The target is large ribosomal subunit protein bL21 from an unclassified Candidatus Omnitrophota bacterium, possibly just one domain of it: MSGYAIVEAGGRQWRVEPGTQLRVNRLDAAVGSRHVIDRVLLAGDGTTVQVGQPYLPGAKVLCEVLEQTKGPKVITYKFRRRENYRKTVGHRQQLTKLLVKDIQI

The starting binder is a 120-residue nanobody: DVQLVESGGGLVQPGGSLRLSCAASGDVSRIYLNGWYRQAPGKQRELVATITSNDITFYADSVKGRFTISRDNAKNTVYLQMNSLRPEDTAVYYCNAKTRDDYGRTGDYWGQGTLVTVSS

Here is the predicted structure of the unmutated complex.
């Protein structure tokens, strides 16, 4: 049975299944290492669905760290419309790319 | 605390559409998950759809492709657009909100329900 989950990682929520790639705020983890997301808001296994309050006890999403990278270029700040969005001068978001390997409920 | 009021239920023919609304008041900033559940006569309440505070949605297989959950944060209102309705969709529909605070305390709040009847 394929599984899926809604998780919190990096201050955001994500719908995940094995093979999903996430870009989260940087984690202090080496590329190739394992990372476990245990903040699972909702998970299903094809026959049932469970909703946490806020997290399902014992549920885990196993990930591999693929990449430590930086966020989009500043061009997303420079709209041609009007204006002004903020820019974070001198900073690009530092991101970690995770590959979801397995969902354990 | 959070108070939830559903509206939009009614009688509709098979193949028809309805939009349910769930207006939230109170500590609405603490809501991390909104949902719609339904309970048909003689059956257990079942999850229909959820939406997170970051707009990540989930749908039960029985409604996927026919129902859409959405939220208007300016109105603190969650919607369930129900299309291609079938008699088996007949149920009382309940709006749900789950909250958490900075101290790890959680709340689980329900509306009183709105009846949807799909019948010829």
């Amino acid at each position: 049975m394929s599984g899926y989950a809604i998780v919190e990682a990096g201050g955001r929520q994500w719908r995940v299944e094995p093979g999903t790639q996430l870009r989260v705020n940087r984690l202090d983890a080496a590329v190739g290492s394992r990372h476990v997301i245990d903040r699972v808001l909702l998970a299903g296994d094809g026959t049932t669905v469970q909703v946490g309050q806020p997290y399902l006890p014992g549920a885990k999403v196993l990930c591999e760290v693929l990449e430590q990278t930086k966020g989009p270029k500043v061009i997303t700040y420079k709209f041609r419309r009007r204006e002004n969005y903020r820019k974070t001068v001198g900073h690009r978001q530092q991101l970690t790319k995770l590959l979801v390997k397995d969902i354990q409920i | 605390d959070v108070q939830l009021v559903e509206s939009g239920g009614g009688l509709v023919q098979p193949g028809g559409s309805l939009r349910l609304s769930c207006a939230a008041s109170g500590d609405v900033s603490r809501i991390y998950l909104n949902g719609w559940y339904r309970q048909a006569p003689g059956k257990q309440r079942e999850l229909v759809a959820t939406i997170t505070s970051n707009d990540i949605t989930f749908y039960a297989d029985s409604v996927k492709g026919r129902f859409t959950i959405s939220r208007d944060n300016a109105k603190n209102t969650v919607y369930l657009q129900m299309n291609s309705l079938r008699p088996e969709d007949t149920a009382v529909y309940y709006c749900n909100a789950k909250t958490r605070d900075d101290y790890g305390r959680t709340g689980d709040y329900w509306g009183q329900g709105t009846l949807v009847t799909v019948s010829s």

Residues are numbered sequentially along each chain, not by an antibody scheme. The site spans several target strands and nearby loops. The nanobody's CDR2 lies against target Ile6, Gln13 and Arg15 and reaches Tyr4, Leu42 and Val49, while CDR3 meets target Glu8, Val51 and the loop from Gln53 to Tyr55. All structures here are computed models, and every binding outcome is a prediction drawn from them, not a measurement.

## Candidate 1: Ile56Tyr

The starting design is the current lead. Its Ile56, in CDR2, rests against target Ile6, Gln13 and Arg15. Tyrosine here is predicted to destabilize the complex greatly. No reliable binding pose emerges, so there are no contacts to explain why.

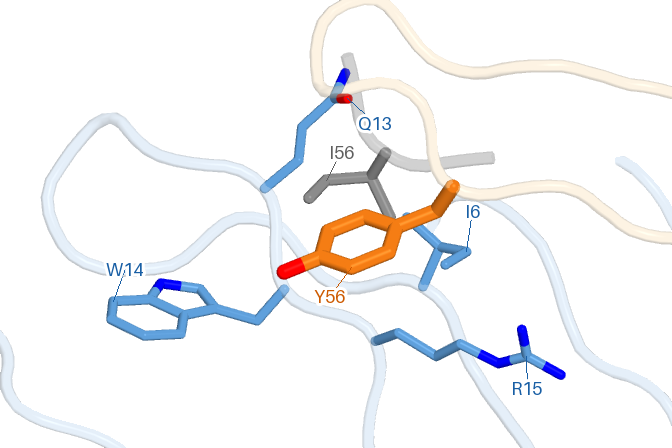
Ile56Tyr beside target Ile6, Gln13, Trp14 and Arg15, with the old side chain gray, the new one orange and target residues blue. Only one of the repeated predictions is pictured each time, with dashes for its possible hydrogen bonds; the text follows the consensus of the predictions, so the two can differ.

## Candidate 2: Thr106Val

Binder Thr106, in CDR3, touches target Pro54. Valine leaves predicted stability about the same. It leans on target Gln53 instead, suggesting that neither the hydroxyl nor the particular contact matters much.

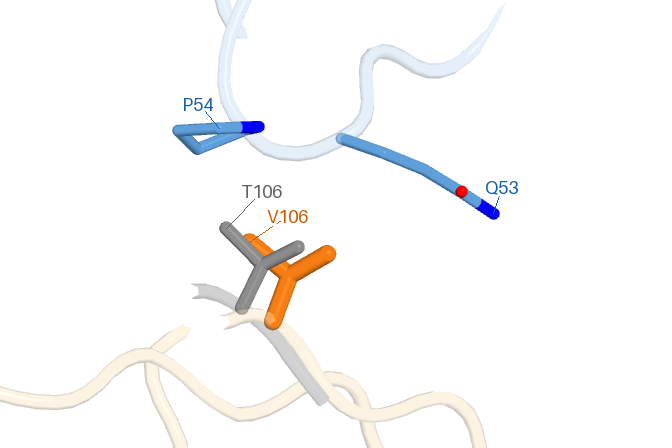
Thr106Val with target Gln53 and Pro54.

## Candidate 3: Arg100Tyr

In CDR3, Arg100 forms a salt bridge with target Glu8 and a hydrogen bond with target Tyr55. The change to tyrosine is predicted to destabilize the complex severely. The model finds no convincing pose, plausibly because a neutral ring cannot replace the charge pairing.

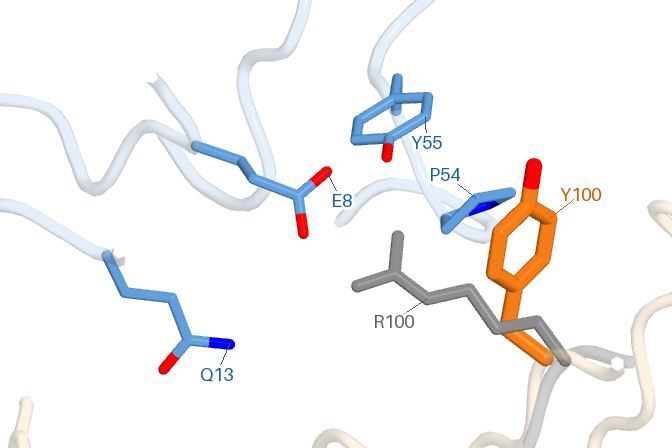
Arg100Tyr with target Glu8, Gln13, Pro54 and Tyr55.

## Candidate 4: Thr52Asn

Thr52 of CDR2 both hydrogen-bonds to target Gln13 and packs against it. With asparagine, a large destabilization is predicted, and the binder's placement becomes uncertain. Polarity alone seems insufficient: the bond may need threonine's short reach and precise hydroxyl position.

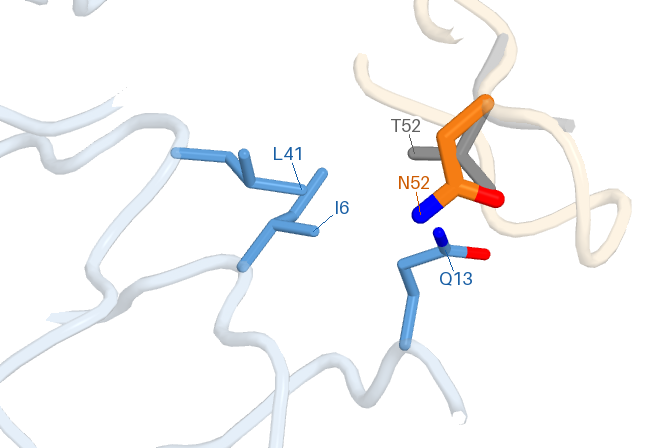
Thr52Asn laid onto the earlier design's pose, with target Ile6, Gln13 and Leu41.

## Candidate 5: Arg100Pro

Proline now replaces the arginine that links CDR3 to target Glu8 and Tyr55. This is predicted to destabilize the complex sharply, leaving no trustworthy pose. Like tyrosine, proline lacks the positive charge, and it may also constrain the loop's backbone.

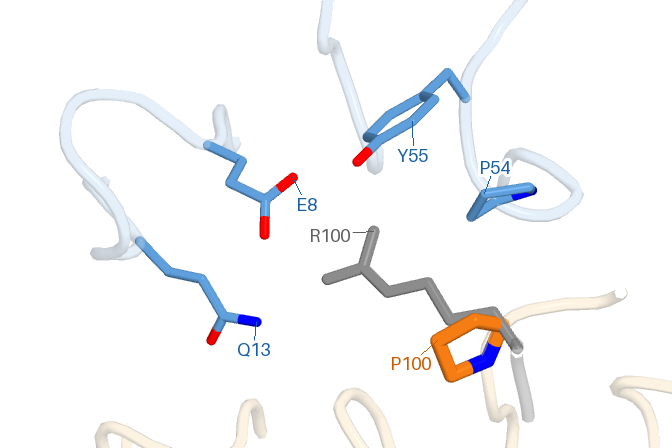
Arg100Pro with target Glu8, Gln13, Pro54 and Tyr55.

## Candidate 6: Phe58Leu

Binder Phe58, in CDR2, covers target Tyr4, Leu42 and Val49. Predicted stability hardly moves with leucine. It keeps all three partners and adds target Ile6, while binder Leu33 reaches target Leu42. This patch apparently accepts a hydrophobic side chain without a ring, but the current lead stays.

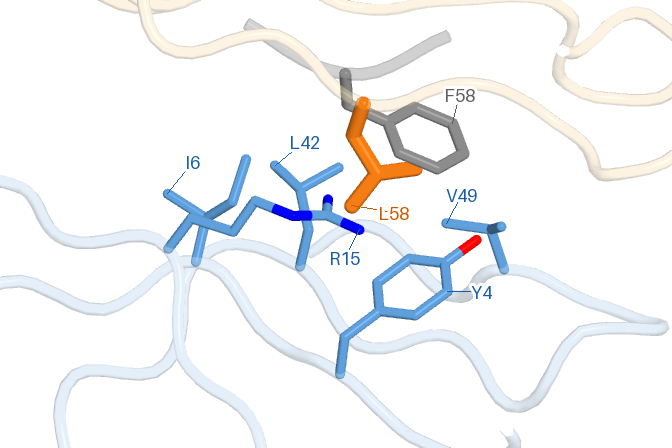
Phe58Leu with target Tyr4, Ile6, Arg15, Leu42 and Val49.

## Candidate 7: Ile56Arg

Arginine takes the place of the isoleucine lying on target Ile6, Gln13 and Arg15. The prediction is a much less stable complex, with no dependable pose. A positive charge probably sits poorly beside target Arg15 and the nonpolar Ile6.

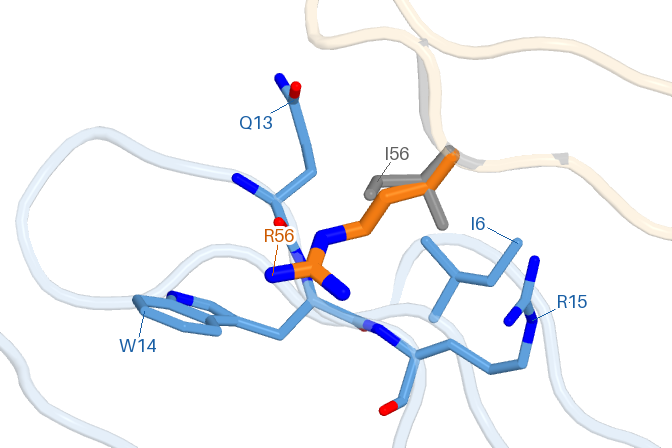
Ile56Arg laid onto the earlier design's pose, with target Ile6, Gln13, Trp14 and Arg15.

## Candidate 8: Thr50Glu

Thr50 in CDR2 sits against target Leu42. Glutamate is predicted to destabilize the complex heavily. No credible pose results, perhaps because a longer, charged side chain would have to shed water against a hydrophobic surface.

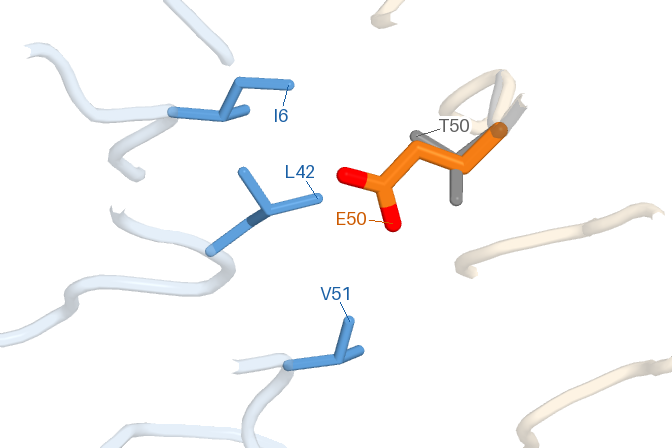
Thr50Glu laid onto the earlier design's pose, with target Ile6, Leu42 and Val51.

## Candidate 9: Asn54Glu

Asn54, in CDR2, touches target Gln13 and makes a backbone hydrogen bond to it. Glutamate is predicted to stabilize the complex greatly, and this candidate becomes the current lead. Glu54 retains those interactions, hydrogen-bonds to the Gln13 backbone, and both packs and forms a salt bridge with target Arg12. Binder Thr52 stops packing on Gln13. Greater reach and a complementary charge probably both help.

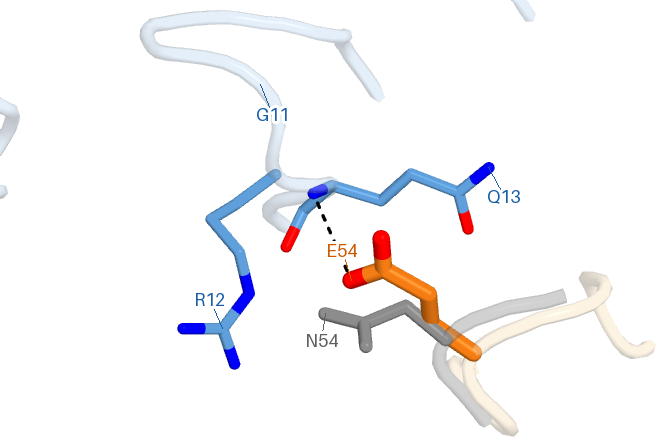
Asn54Glu with target Gly11, Arg12 and Gln13.

## Candidate 10: Thr57Asp

In the current lead, CDR2's Thr57 only grazes target Ile6 and Arg15. Aspartate makes little difference to predicted stability and is not kept. It does gain a salt bridge and a backbone hydrogen bond with Arg15. The cost of stripping water from the charges may cancel the benefit.

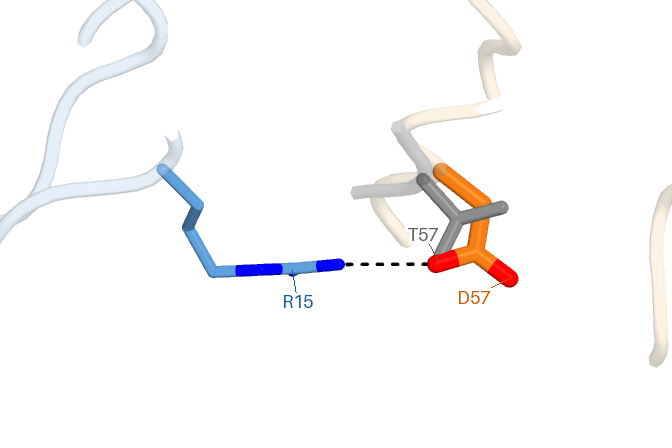
Thr57Asp with target Arg15.

## Candidate 11: Ser53Asn

Ser53 of CDR2 hydrogen-bonds to target Gln13. Asparagine is predicted to stabilize the complex, so it joins Glu54 in the current lead. The bond persists, binder Thr52 shifts its packing from target Ile6 to Gln13, and binder Lys98 meets target Gln53. Yet Glu54 loses its salt bridge and one backbone hydrogen bond. These mixed shifts do not clearly explain the gain.

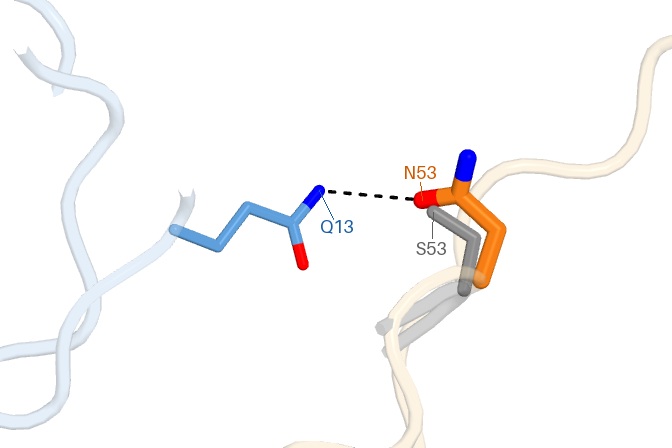
Ser53Asn with target Gln13.

## Candidate 12: Ile56Phe, Phe58Val and Asp108Asn

Binder Ile56 now contacts target Ile6, Gln13 and Trp14. Binder Phe58 covers target Tyr4, Leu42 and Val49, and Asp108 in CDR3 hydrogen-bonds to target Gln53. Together, the three changes are predicted to stabilize the complex, and all enter the current lead.

Phe56 extends its contacts to Arg15, Val58 keeps the same partners, and Asn108 merely brushes Gln53. Binder Leu33 gains target Leu42, while binder Thr52 and Lys98 stop packing on Gln13 and Gln53, respectively. Broader coverage at 56 may help, but this candidate cannot assign credit to any one change.

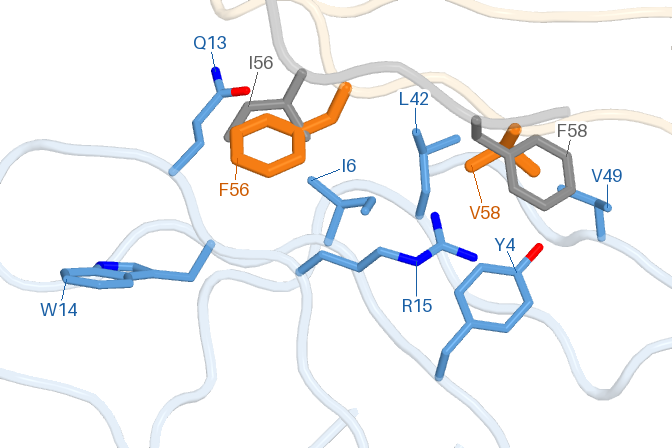
Ile56Phe and Phe58Val with target Tyr4, Ile6, Gln13, Trp14, Arg15, Leu42 and Val49.

## Candidate 13: Phe56Val

Binder Phe56 spans target Ile6, Gln13, Trp14 and Arg15. Shrinking it to valine is predicted to destabilize the complex. Val56 reaches only Ile6 and Gln13. Binder Thr52 and Val58 close in on Ile6, and Thr52 on Gln13 too, but apparently cannot make up for the ring's breadth.

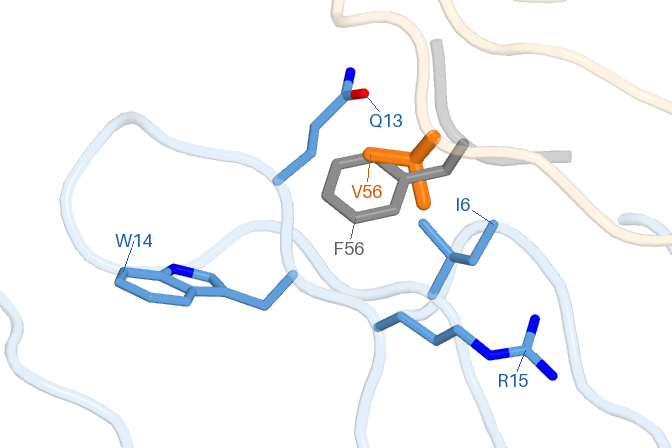
Phe56Val with target Ile6, Gln13, Trp14 and Arg15.

## Candidate 14: Asn53Tyr

Binder Asn53 holds a hydrogen bond to target Gln13. A steep drop in stability is predicted for tyrosine. The ring lies against Gln13 without that bond, and binder Thr57 loses its backbone hydrogen bond to target Arg15. These losses seem to outweigh Thr52's renewed contact with target Ile6 and Glu54's recovered salt bridge and backbone bond.

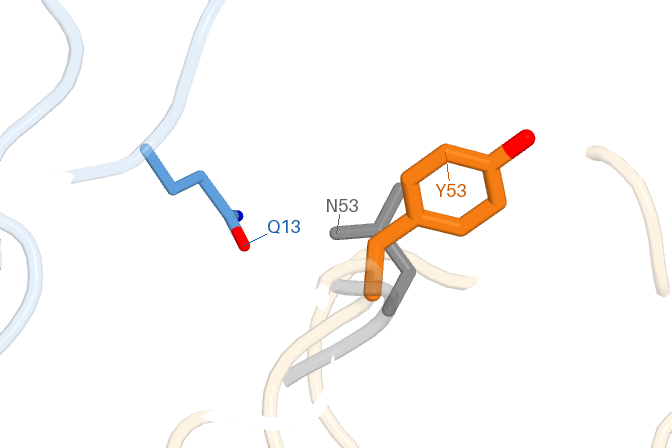
Asn53Tyr with target Gln13.

## Candidate 15: Phe56Tyr

This change adds a hydroxyl to the ring covering target Ile6, Gln13, Trp14 and Arg15. Predicted stability is essentially unchanged, and Phe56 stays. Tyr56 keeps those partners and hydrogen-bonds to the Gln13 backbone, while binder Val58 loses target Leu42. Tyrosine fared very differently here in the starting design, so its effect seems to depend on the surrounding binder residues.

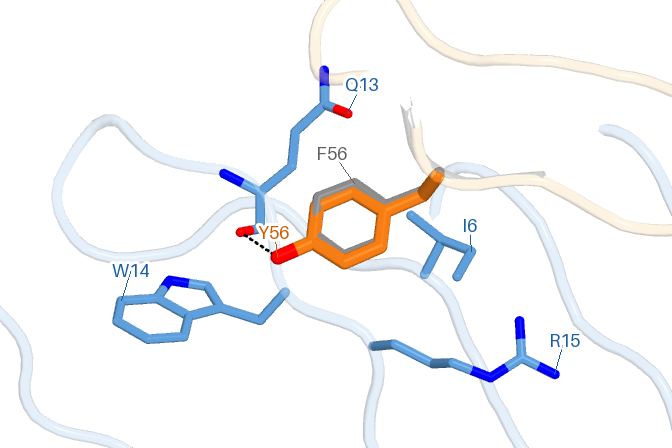
Phe56Tyr with target Ile6, Gln13, Trp14 and Arg15.

## Candidate 16: Thr52Val

Binder Thr52 still hydrogen-bonds to target Gln13. Valine, similar in shape but lacking the hydroxyl, is predicted to destabilize the complex greatly. It touches target Ile6 instead. Binder Glu54 loses its contact with target Arg12 and its bond to the Gln13 backbone, and binder Leu33 slides from target Leu42 to Val51. Taken with the asparagine result, this suggests that a well-placed hydroxyl positions CDR2.

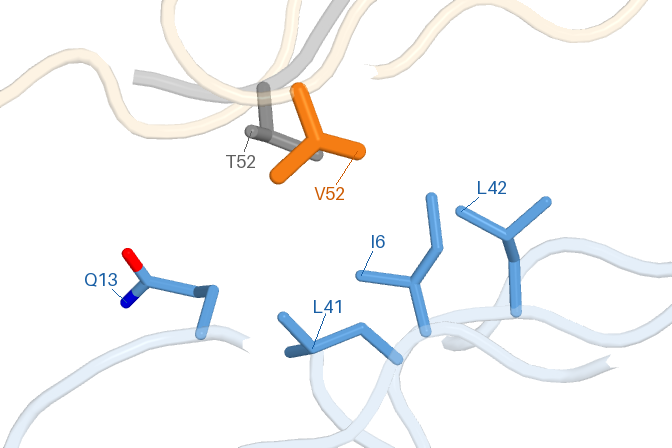
Thr52Val with target Ile6, Gln13, Leu41 and Leu42.

## Candidate 17: Arg100Ile

Binder Arg100 still pairs with target Glu8 and hydrogen-bonds to target Tyr55. Isoleucine is predicted to destabilize the complex. It settles against target Pro54, a nonpolar contact that probably cannot repay the lost polar interactions.

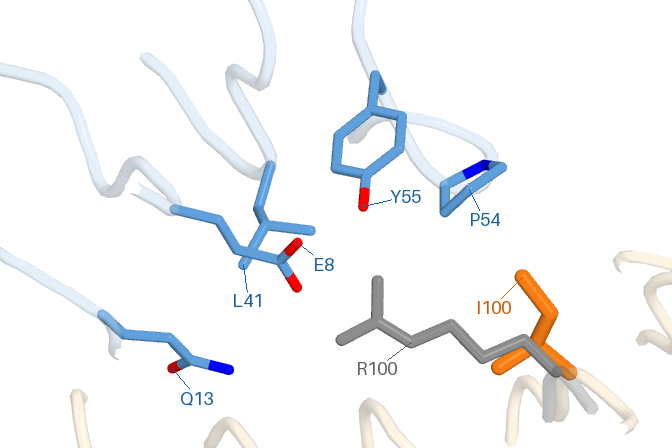
Arg100Ile with target Glu8, Gln13, Leu41, Pro54 and Tyr55.

## What this target wants from a binder

The best design overall is candidate 12, carrying Ser53Asn, Asn54Glu, Ile56Phe, Phe58Val and Asp108Asn. It is predicted to form a far more stable complex than the starting design, with a confidently modeled interface: DVQLVESGGGLVQPGGSLRLSCAASGDVSRIYLNGWYRQAPGKQRELVATITNEDFTVYADSVKGRFTISRDNAKNTVYLQMNSLRPEDTAVYYCNAKTRDDYGRTGNYWGQGTLVTVSS

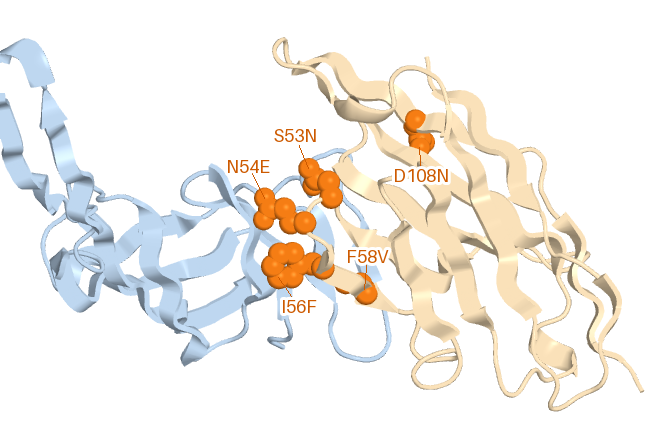
The whole final complex, with the target pale blue, the binder pale orange and side chains that differ from the start as orange spheres.

The predictions favor a CDR2 organized around target Gln13, with threonine at binder position 52 and a compact hydrogen-bonding residue, preferably asparagine, at 53. They favor glutamate at 54, beside target Arg12, although its salt bridge is absent from the final model. In CDR3, they favor arginine at 100, paired with target Glu8 and Tyr55.

For packing, the predictions favor an aromatic ring at 56 across target Ile6, Gln13, Trp14 and Arg15, with tyrosine tolerated only in the later background. Position 58 accepts several hydrophobic side chains against target Tyr4, Leu42 and Val49. Binder Tyr32, Leu33 and Leu47 add nonpolar contacts but were not varied, and positions 57 and 106 each tolerate the one change tried.

The predictions argue against glutamate at 50, asparagine or valine at 52, tyrosine at 53, arginine or valine at 56, and giving up the positive charge at 100.